# Side-chain changes in a minibinder against a peptidase C39-like protein

The target is a bacterial peptidase C39-like domain-containing protein.

Target sequence: MDKWIKYNPNPKERRVGDCAIRACCKATGRTWNEVFDDLVQIAYRQKDVLSANKVWGEYLADNGYVRYEPDYPMDVYKFCCNFPHGTYVLGLDGHVVTVVDGRFYDTWDSSGKSVIYFWERG

Starting binder sequence: QKILTPEEQENRRKLLKYLFQDEYKLLVEEEGEELDEEEEEDIEEFVDDIVEHLEKRLSGEEMKEYVEALFNQ

Folding the sequences together gives this model.
Amino acid sequence: MDKWIKYNPNPKERRVGDCAIRACCKATGRTWNEVFDDLVQIAYRQKDVLSANKVWGEYLADNGYVRYEPDYPMDVYKFCCNFPHGTYVLGLDGHVVTVVDGRFYDTWDSSGKSVIYFWERG
Amino acid sequence: QKILTPEEQENRRKLLKYLFQDEYKLLVEEEGEELDEEEEEDIEEFVDDIVEHLEKRLSGEEMKEYVEALFNQ
């Protein structure tokens, strides 16, 4: 189905495991370089890596997002169907993706991954 | 505890790069495909950028503390 919007804000347009930066770019409208800079600073303060959930989670909280857990099991596809309006950042197993108005923005079709929790723009 | 020699600082830098490279390889592999040589080189460049960004902002002591915290997790 057409829930997937191909999206890669990385200026080199390459696969490097930068899903946290990518999701935060879409969630905030900021450039890859701006998000990278902010996430590295948070990672240092937290003594963790950029990809750590608590690192990019702090970034989202600083940008007005609030974290929730889904009421029942769902994957990214079903999330998009159930949340056709608004902006959300989904925590997945080993991945993160931003959903805007019922479509997810990613470099690959992650629609089948389970949603563990999500951040909603407040 | 002691001020690191240039060699000890370089060894610590190499360990940090190894940790980050391993992490980002795992994240790319979540897509279900094996990495090719070009993708591994791209990850290495990304990791170099992260380490370089940290080195520009952290003192040698701050970098030492950061690396030690990561390896004590």

All structures and binding effects described here are computed predictions, not measurements.

## 1. L27N

The binder's Leu27, in helix 1, rests against the target's Gly17. The L27N variant is predicted to bind worse than the starting design and is dropped. Asn27 keeps the contact and adds a hydrogen bond to that glycine's backbone, which may not repay the cost of taking a polar amide out of water.

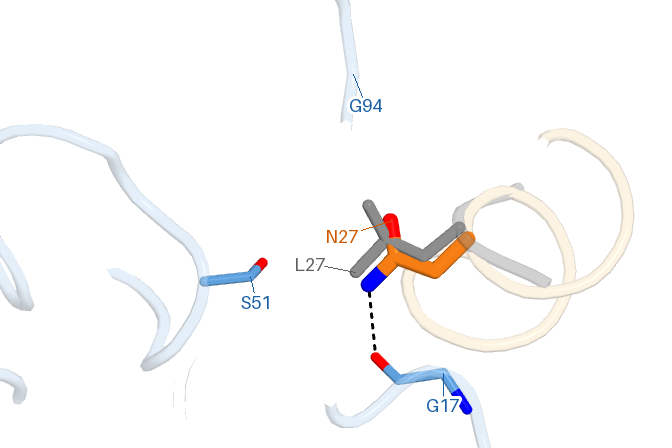
L27N, with the old side chain in gray, the new one in orange, and the target's Gly17, Ser51 and Gly94 in blue. Only one of the repeated predictions is pictured each time, with dashes for its possible hydrogen bonds; some don't hold up in repeat predictions, and the text doesn't count them.

## 2. H53F

The binder's His53, in helix 2, lies against the target's Phe36, Asp37 and Val40 and hydrogen-bonds to the aspartate. The prediction for H53F, in short: likely better binding. Phe53 gives up the hydrogen bond but keeps the packing and reaches the target's Gln41. A larger, nonpolar ring probably covers this partly hydrophobic helix face better. The change is kept.

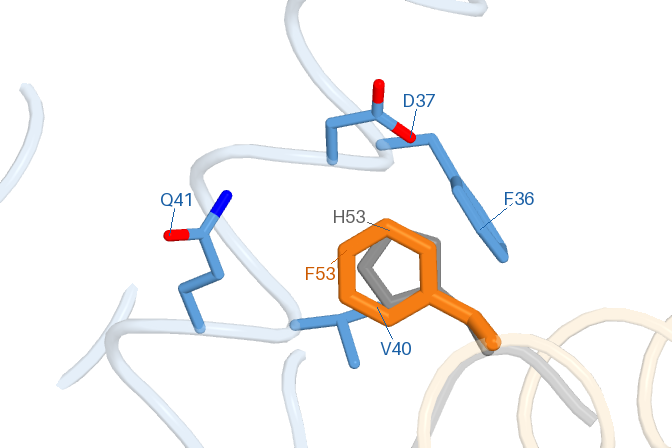
H53F beside the target's Phe36, Asp37, Val40 and Gln41.

## 3. F46I, F53Y, R57K

In binder helix 2, Phe46 nestles among the target's Val16, Ile21, Trp32 and Phe36, Phe53 covers the helix face just described, and Arg57 has no lasting partner. Compared with the best design so far, F46I, F53Y and R57K produce much looser predicted binding and are discarded.

Ile46 loses the target's Ile21 and Phe36, while Tyr53 trades the target's Gln41 for a hydrogen bond to its Asp37. An underfilled hydrophobic patch at position 46 is a plausible cause, though this design does not isolate it.

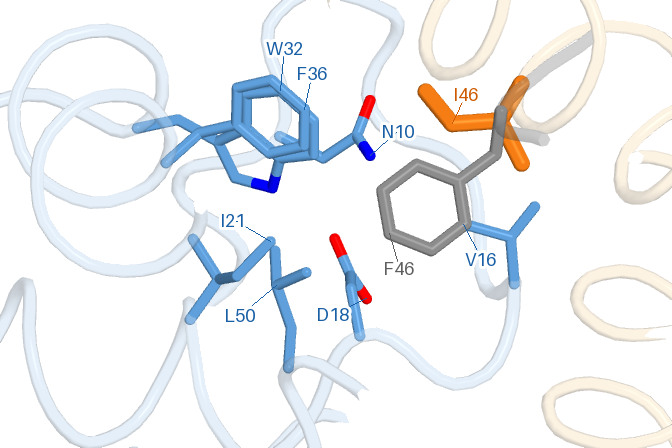
F46I among the target's Val16, Ile21, Trp32 and Phe36.

## 4. Y24F, D42E, F46K

The binder's Tyr24, in helix 1, touches the target's Gly17 and Leu50. In helix 2, Asp42 forms a salt bridge with the target's Arg14, and Phe46 fills the hydrophobic patch. With Y24F, D42E and F46K, the modelled complex seems far more loosely bound, and none is kept. The binder cannot be placed reliably, so its new contacts are unknown. Burying a charged lysine among nonpolar residues would be costly, but the other changes may contribute.

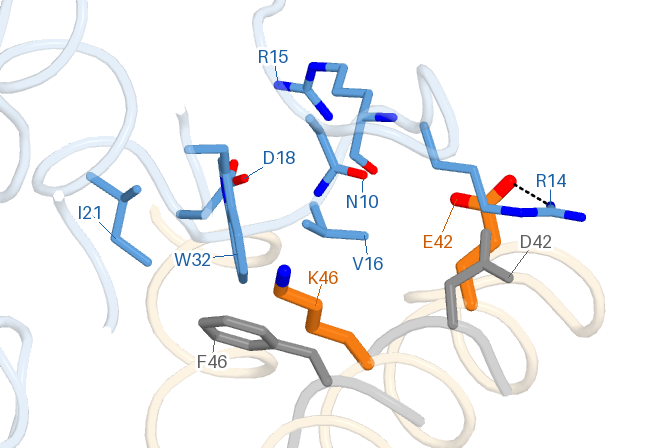
F46K and D42E near the target's Arg14, Val16, Ile21 and Trp32.

## 5. Y24W, E31R, E62S

The binder's Tyr24 meets the target's Gly17 and Leu50. Glu31, also in helix 1, pairs with the target's Arg15 and hydrogen-bonds to its Trp108, while Glu62, in helix 3, grazes the target's Tyr44. Together, Y24W, E31R and E62S count as a heavy loss for predicted binding and are set aside.

The binder shifts, Trp24 only skims the glycine, and Ser62 remains marginal. Arg31 brings a positive charge close to the target's Arg15, so repulsion and the bulkier ring may both be responsible.

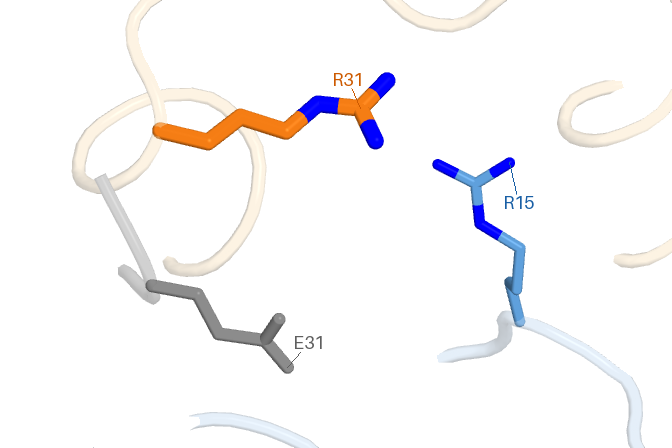
E31R near the target's Arg15, with the old binder laid onto the new pose.

## 6. Y24W, E62K, L70V

This design again changes the binder's Tyr24 and Glu62, along with Leu70, which leans from helix 3 onto the target's Asp48. Carrying Y24W, E62K and L70V, the binder is expected to bind far less readily, and the changes are rejected. No dependable arrangement emerges to explain why. Y24W, shared with the previous design, is a suspect but is not tested alone.

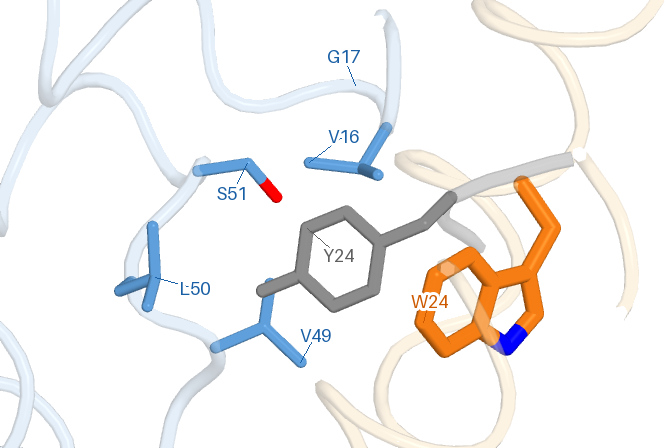
Y24W near the target's Gly17, Val49 and Leu50, with the variant laid onto the earlier design's pose.

## 7. E39D, D42A, E62Q

In binder helix 2, Glu39 and Asp42 form salt bridges with the target's Arg15 and Arg14, respectively. The binder's Glu62 brushes the target's Tyr44. The E39D, D42A, E62Q variant is predicted to bind better and becomes the best design so far.

Asp39 keeps its bridge and now also packs against that arginine. Ala42 retains packing without a bridge, and Gln62 stays peripheral. Shorter side chains may fit the arginine loop more snugly, although no single change can take the credit.

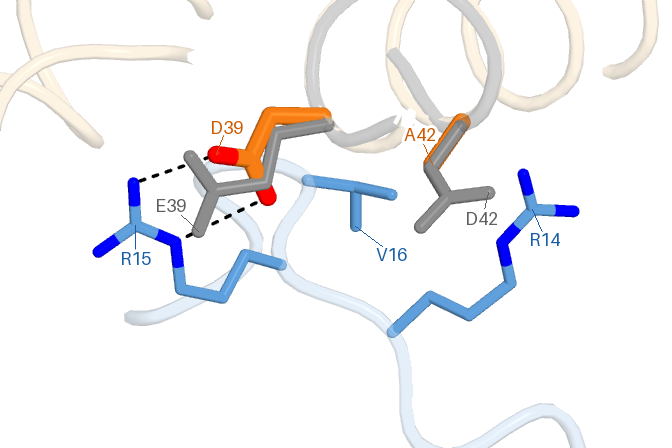
D42A and E39D beside the target's Arg14, Arg15 and Val16.

## 8. Y24A, D48E, E68Q

The binder's Tyr24 contacts the target's Gly17 and Leu50, whereas its Asp48 (helix 2) and Glu68 (helix 3) have no regular partners. The forecast for Y24A, D48E and E68Q: likely no change in binding. Ala24 only skims the target's Val16 and Gly17, and the other two stay unengaged, which suggests that the tyrosine ring is dispensable. The changes are not carried forward.

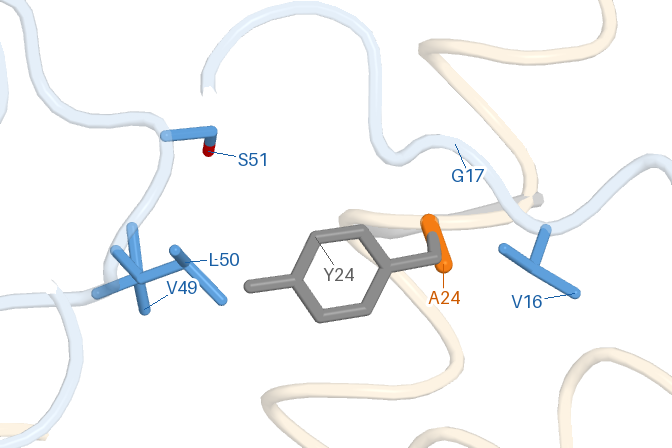
Y24A near the target's Val16, Gly17 and Leu50.

## 9. L58I

Leu58, in the loop after binder helix 2, sits against the target's Tyr44. Compared with the best design so far, L58I produces roughly equivalent predicted binding. Ile58 meets the same ring, which apparently accepts either of these equally sized hydrophobic side chains. Leucine stays.

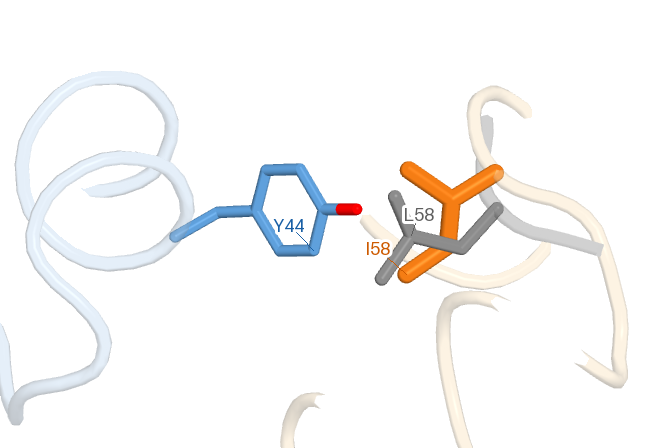
L58I beside the target's Tyr44.

## 10. L27N, E38Q, I50A

The binder's Leu27 covers the target's Gly17. In helix 2, Glu38 just reaches the target's Arg14, and Ile50 fits against the target's Phe36, Val40 and Leu50. With L27N, E38Q and I50A, the computed complex seems much more loosely bound, and the set is dropped.

Asn27 again bonds to the glycine backbone, Gln38 makes no lasting contact, and Ala50 retains only the phenylalanine. The binder's Glu30 and Glu31 also lose their salt bridges. Reduced hydrophobic packing probably compounds the penalty seen with L27N alone.

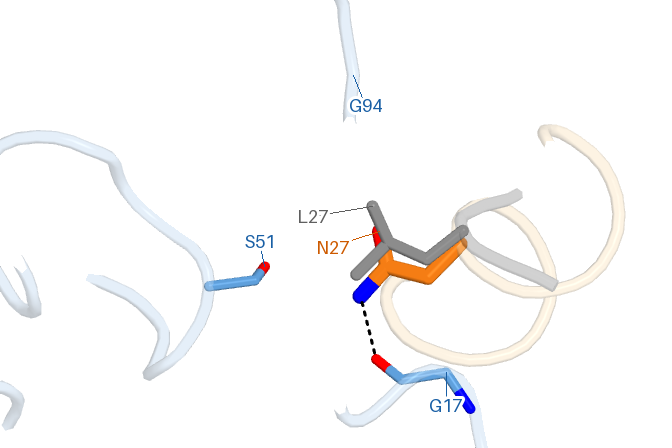
L27N near the target's Gly17, Ser51 and Gly94.

## 11. Y24N, E33G, Q62E

The binder's Tyr24 lies on the target's Gly17 and Leu50, its loop residue Glu33 pairs with the target's Arg15, and its Gln62 grazes the target's Tyr44. Y24N, E33G and Q62E amount to a large setback for predicted binding and are not kept.

Asn24 and Gly33 hold no stable contacts, Glu62 remains marginal, and the binder's Phe20 and Glu23 let go of the target's Val49. Since alanine is tolerated at position 24, losing the ring is an insufficient explanation. A more flexible loop or the asparagine itself may unsettle helix 1.

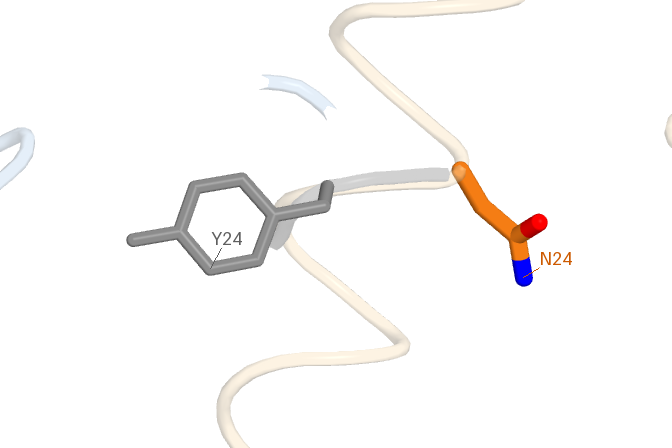
Y24N, with the old binder laid onto the new pose and no target residue near enough to draw.

## 12. F53V

The binder's Phe53 spans the target's Phe36, Asp37, Val40 and Gln41. With F53V in place, the binder is expected to bind less readily, so phenylalanine stays. Val53 reaches only the target's Phe36 and Val40. Hydrophobicity alone seems insufficient here: valine covers less surface and is also less suited to a helix.

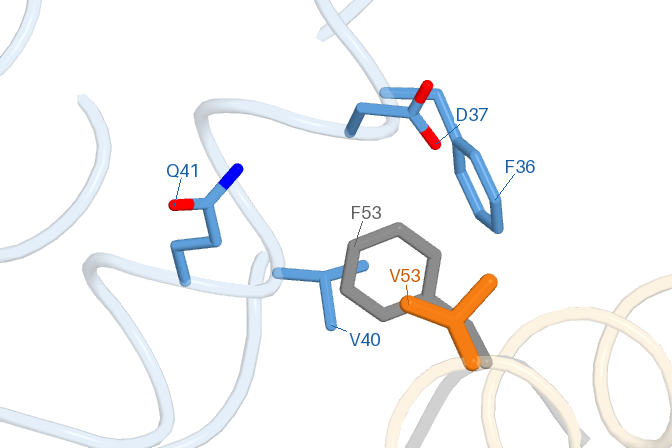
F53V beside the target's Phe36, Asp37, Val40 and Gln41.

## 13. E31L, E45N, F46I

The binder's Glu31 pairs with the target's Arg15 and touches its Trp108. In helix 2, Glu45 pairs with the target's Arg14, and Phe46 occupies the hydrophobic patch. The E31L, E45N, F46I variant is predicted to bind far worse and is discarded. Its placement is too uncertain for contacts to be read, but removing acidic partners for the arginines while shrinking the aromatic anchor could account for the loss.

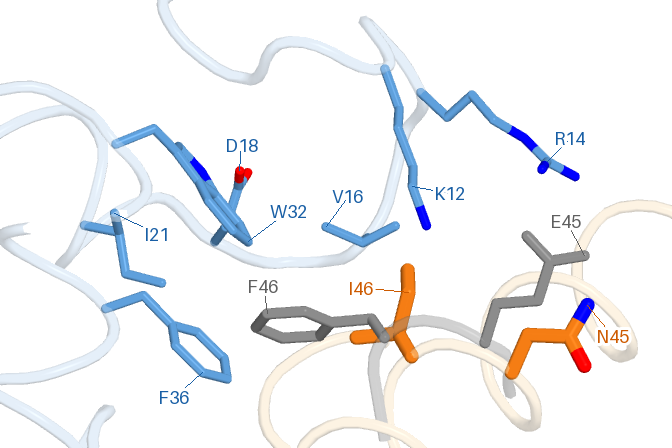
F46I and E45N near the target's Lys12, Arg14, Trp32 and Phe36, with the variant laid onto the earlier design's pose.

## 14. D39E, F46I, A69F

The binder's Asp39 bridges to the target's Arg15, Phe46 sits in its patch, and Ala69, in helix 3, touches the target's Lys47. The prediction for D39E, F46I and A69F, briefly: likely much worse binding. No trustworthy geometry results, and none is kept. Every design that replaces Phe46 fares much worse, which points to that ring, although other changes always accompany its removal.

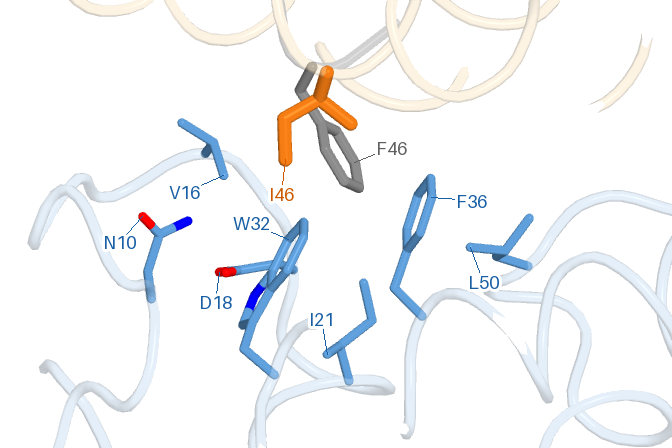
F46I with the target's Val16, Ile21, Trp32 and Phe36.

## 15. E10K, F20L, E34P

In binder helix 1, Glu10 has no settled partner and Phe20 rests on the target's Val49. The binder's loop residue Glu34 brushes the target's Arg15. Against the best design so far, E10K, F20L and E34P produce tighter predicted binding and are carried forward.

Each new residue behaves at the interface much like the old one, and the binder's Glu33 even loses its salt bridge, so the contacts do not explain the gain. Proline may help by stiffening the loop.

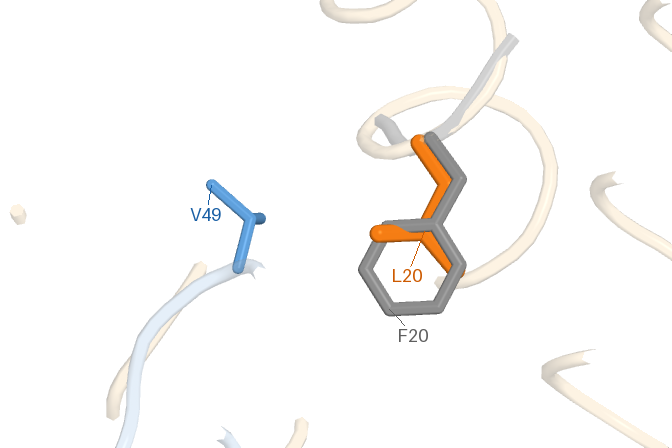
F20L beside the target's Val49.

## 16. Q21E, D22A, L35I

The binder's Gln21 and Asp22, in helix 1, and Leu35, in the following loop, make no persistent target contact. With Q21E, D22A and L35I, the modelled complex seems about as tightly bound. The replacements are equally unengaged, which probably explains the indifference. They are not adopted.

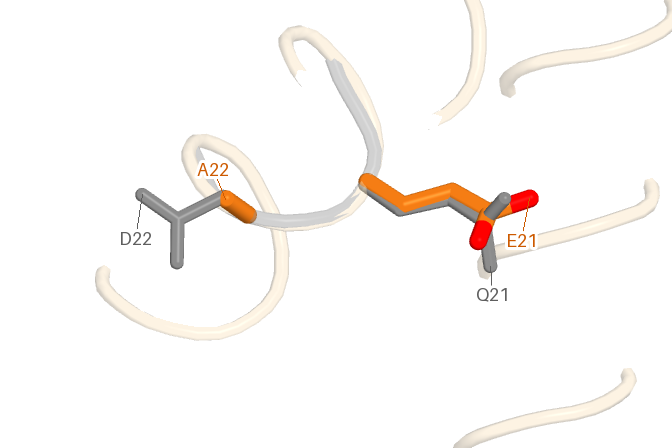
Q21E and D22A, with no target residue close enough to show.

## 17. Y24A, L35I, D36T

The binder's Tyr24 still touches the target's Gly17 and Leu50, while its loop residues Leu35 and Asp36 lack steady partners. Y24A, L35I and D36T rate as neutral for predicted binding and are left behind. Ala24 lightly brushes the target's Val16 and Gly17, and the new loop residues remain free, again suggesting that the ring adds little.

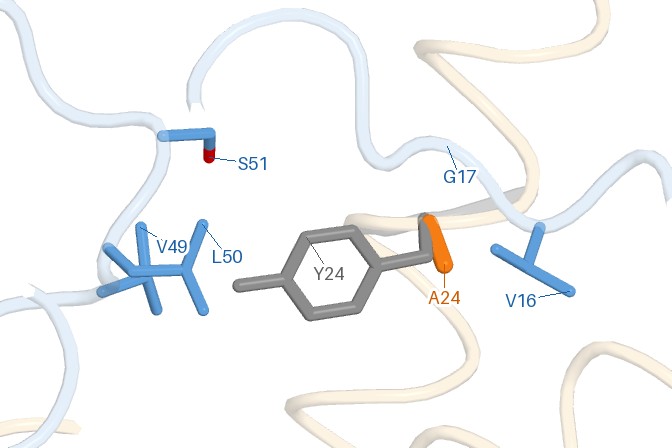
Y24A with the target's Val16, Gly17 and Leu50.

## 18. N11D, Y24A, G60P

The binder's Tyr24, with the same partners, is changed alongside Asn11 (helix 1) and Gly60 (helix 3), neither of which holds on to the target. Bearing N11D, Y24A and G60P, the binder is expected to bind about as before. Ala24 makes the same glancing contacts, and Asp11 and Pro60 stay unengaged. Proline is probably tolerated because it falls at the start of its helix. The changes are not kept.

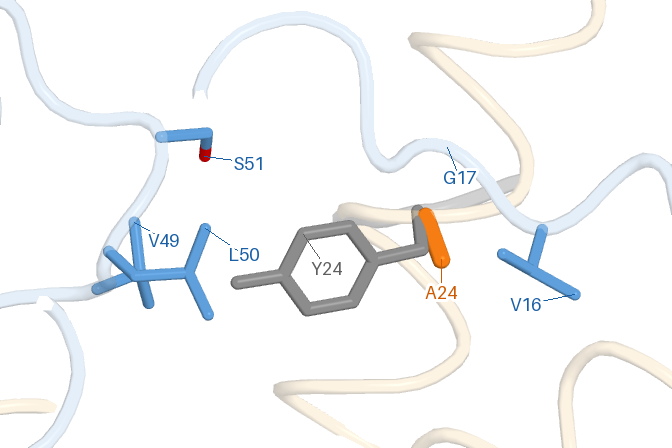
Y24A beside the target's Val16, Gly17, Val49 and Leu50.

## What this target wants from a binder

The best design overall is design 15, which carries E10K, F20L, E34P, E39D, D42A, H53F and E62Q. It is predicted to bind far better than the start, with a confidently modelled interface.

Final binder sequence: QKILTPEEQKNRRKLLKYLLQDEYKLLVEEEGEPLDEEDEEAIEEFVDDIVEFLEKRLSGEQMKEYVEALFNQ

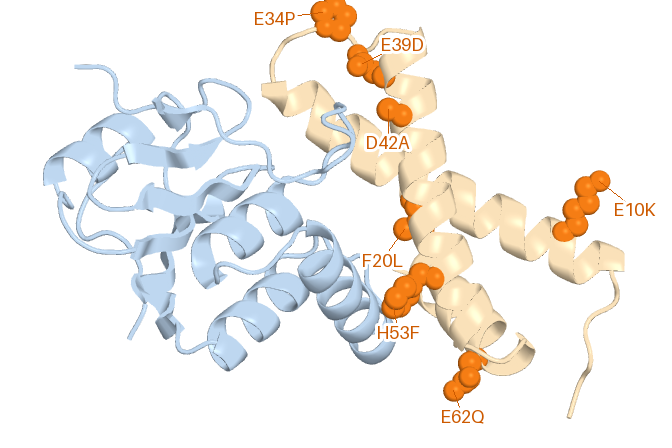
The final complex, with the target in pale blue, the binder in pale orange, and side chains that differ from the start as orange spheres.

The predictions favor large hydrophobic side chains along binder helix 2: Phe46 against the target's Val16, Ile21, Trp32 and Phe36, with Ile50 and Phe53 continuing toward the target's Val40. The evidence is cleanest at position 53, where single changes put phenylalanine ahead of both histidine and valine. At binder position 27, leucine is preferred to a hydrogen-bonding asparagine.

Around this core, the favored designs place the acidic Glu31, Asp39 and Glu45 against the target's Arg14 and Arg15. Not every salt bridge is needed, as the binder's Ala42 shows. The binder's Leu20 covers the target's Val49, and either leucine or isoleucine at position 58 joins the binder's Tyr66 on the target's Tyr44. Binder position 24 accepts tyrosine or alanine.

The predictions argue against shrinking binder residues 46 or 50, placing a positive charge at 31 or 46, and using tryptophan or asparagine at 24, although these warnings all come from designs with several changes at once.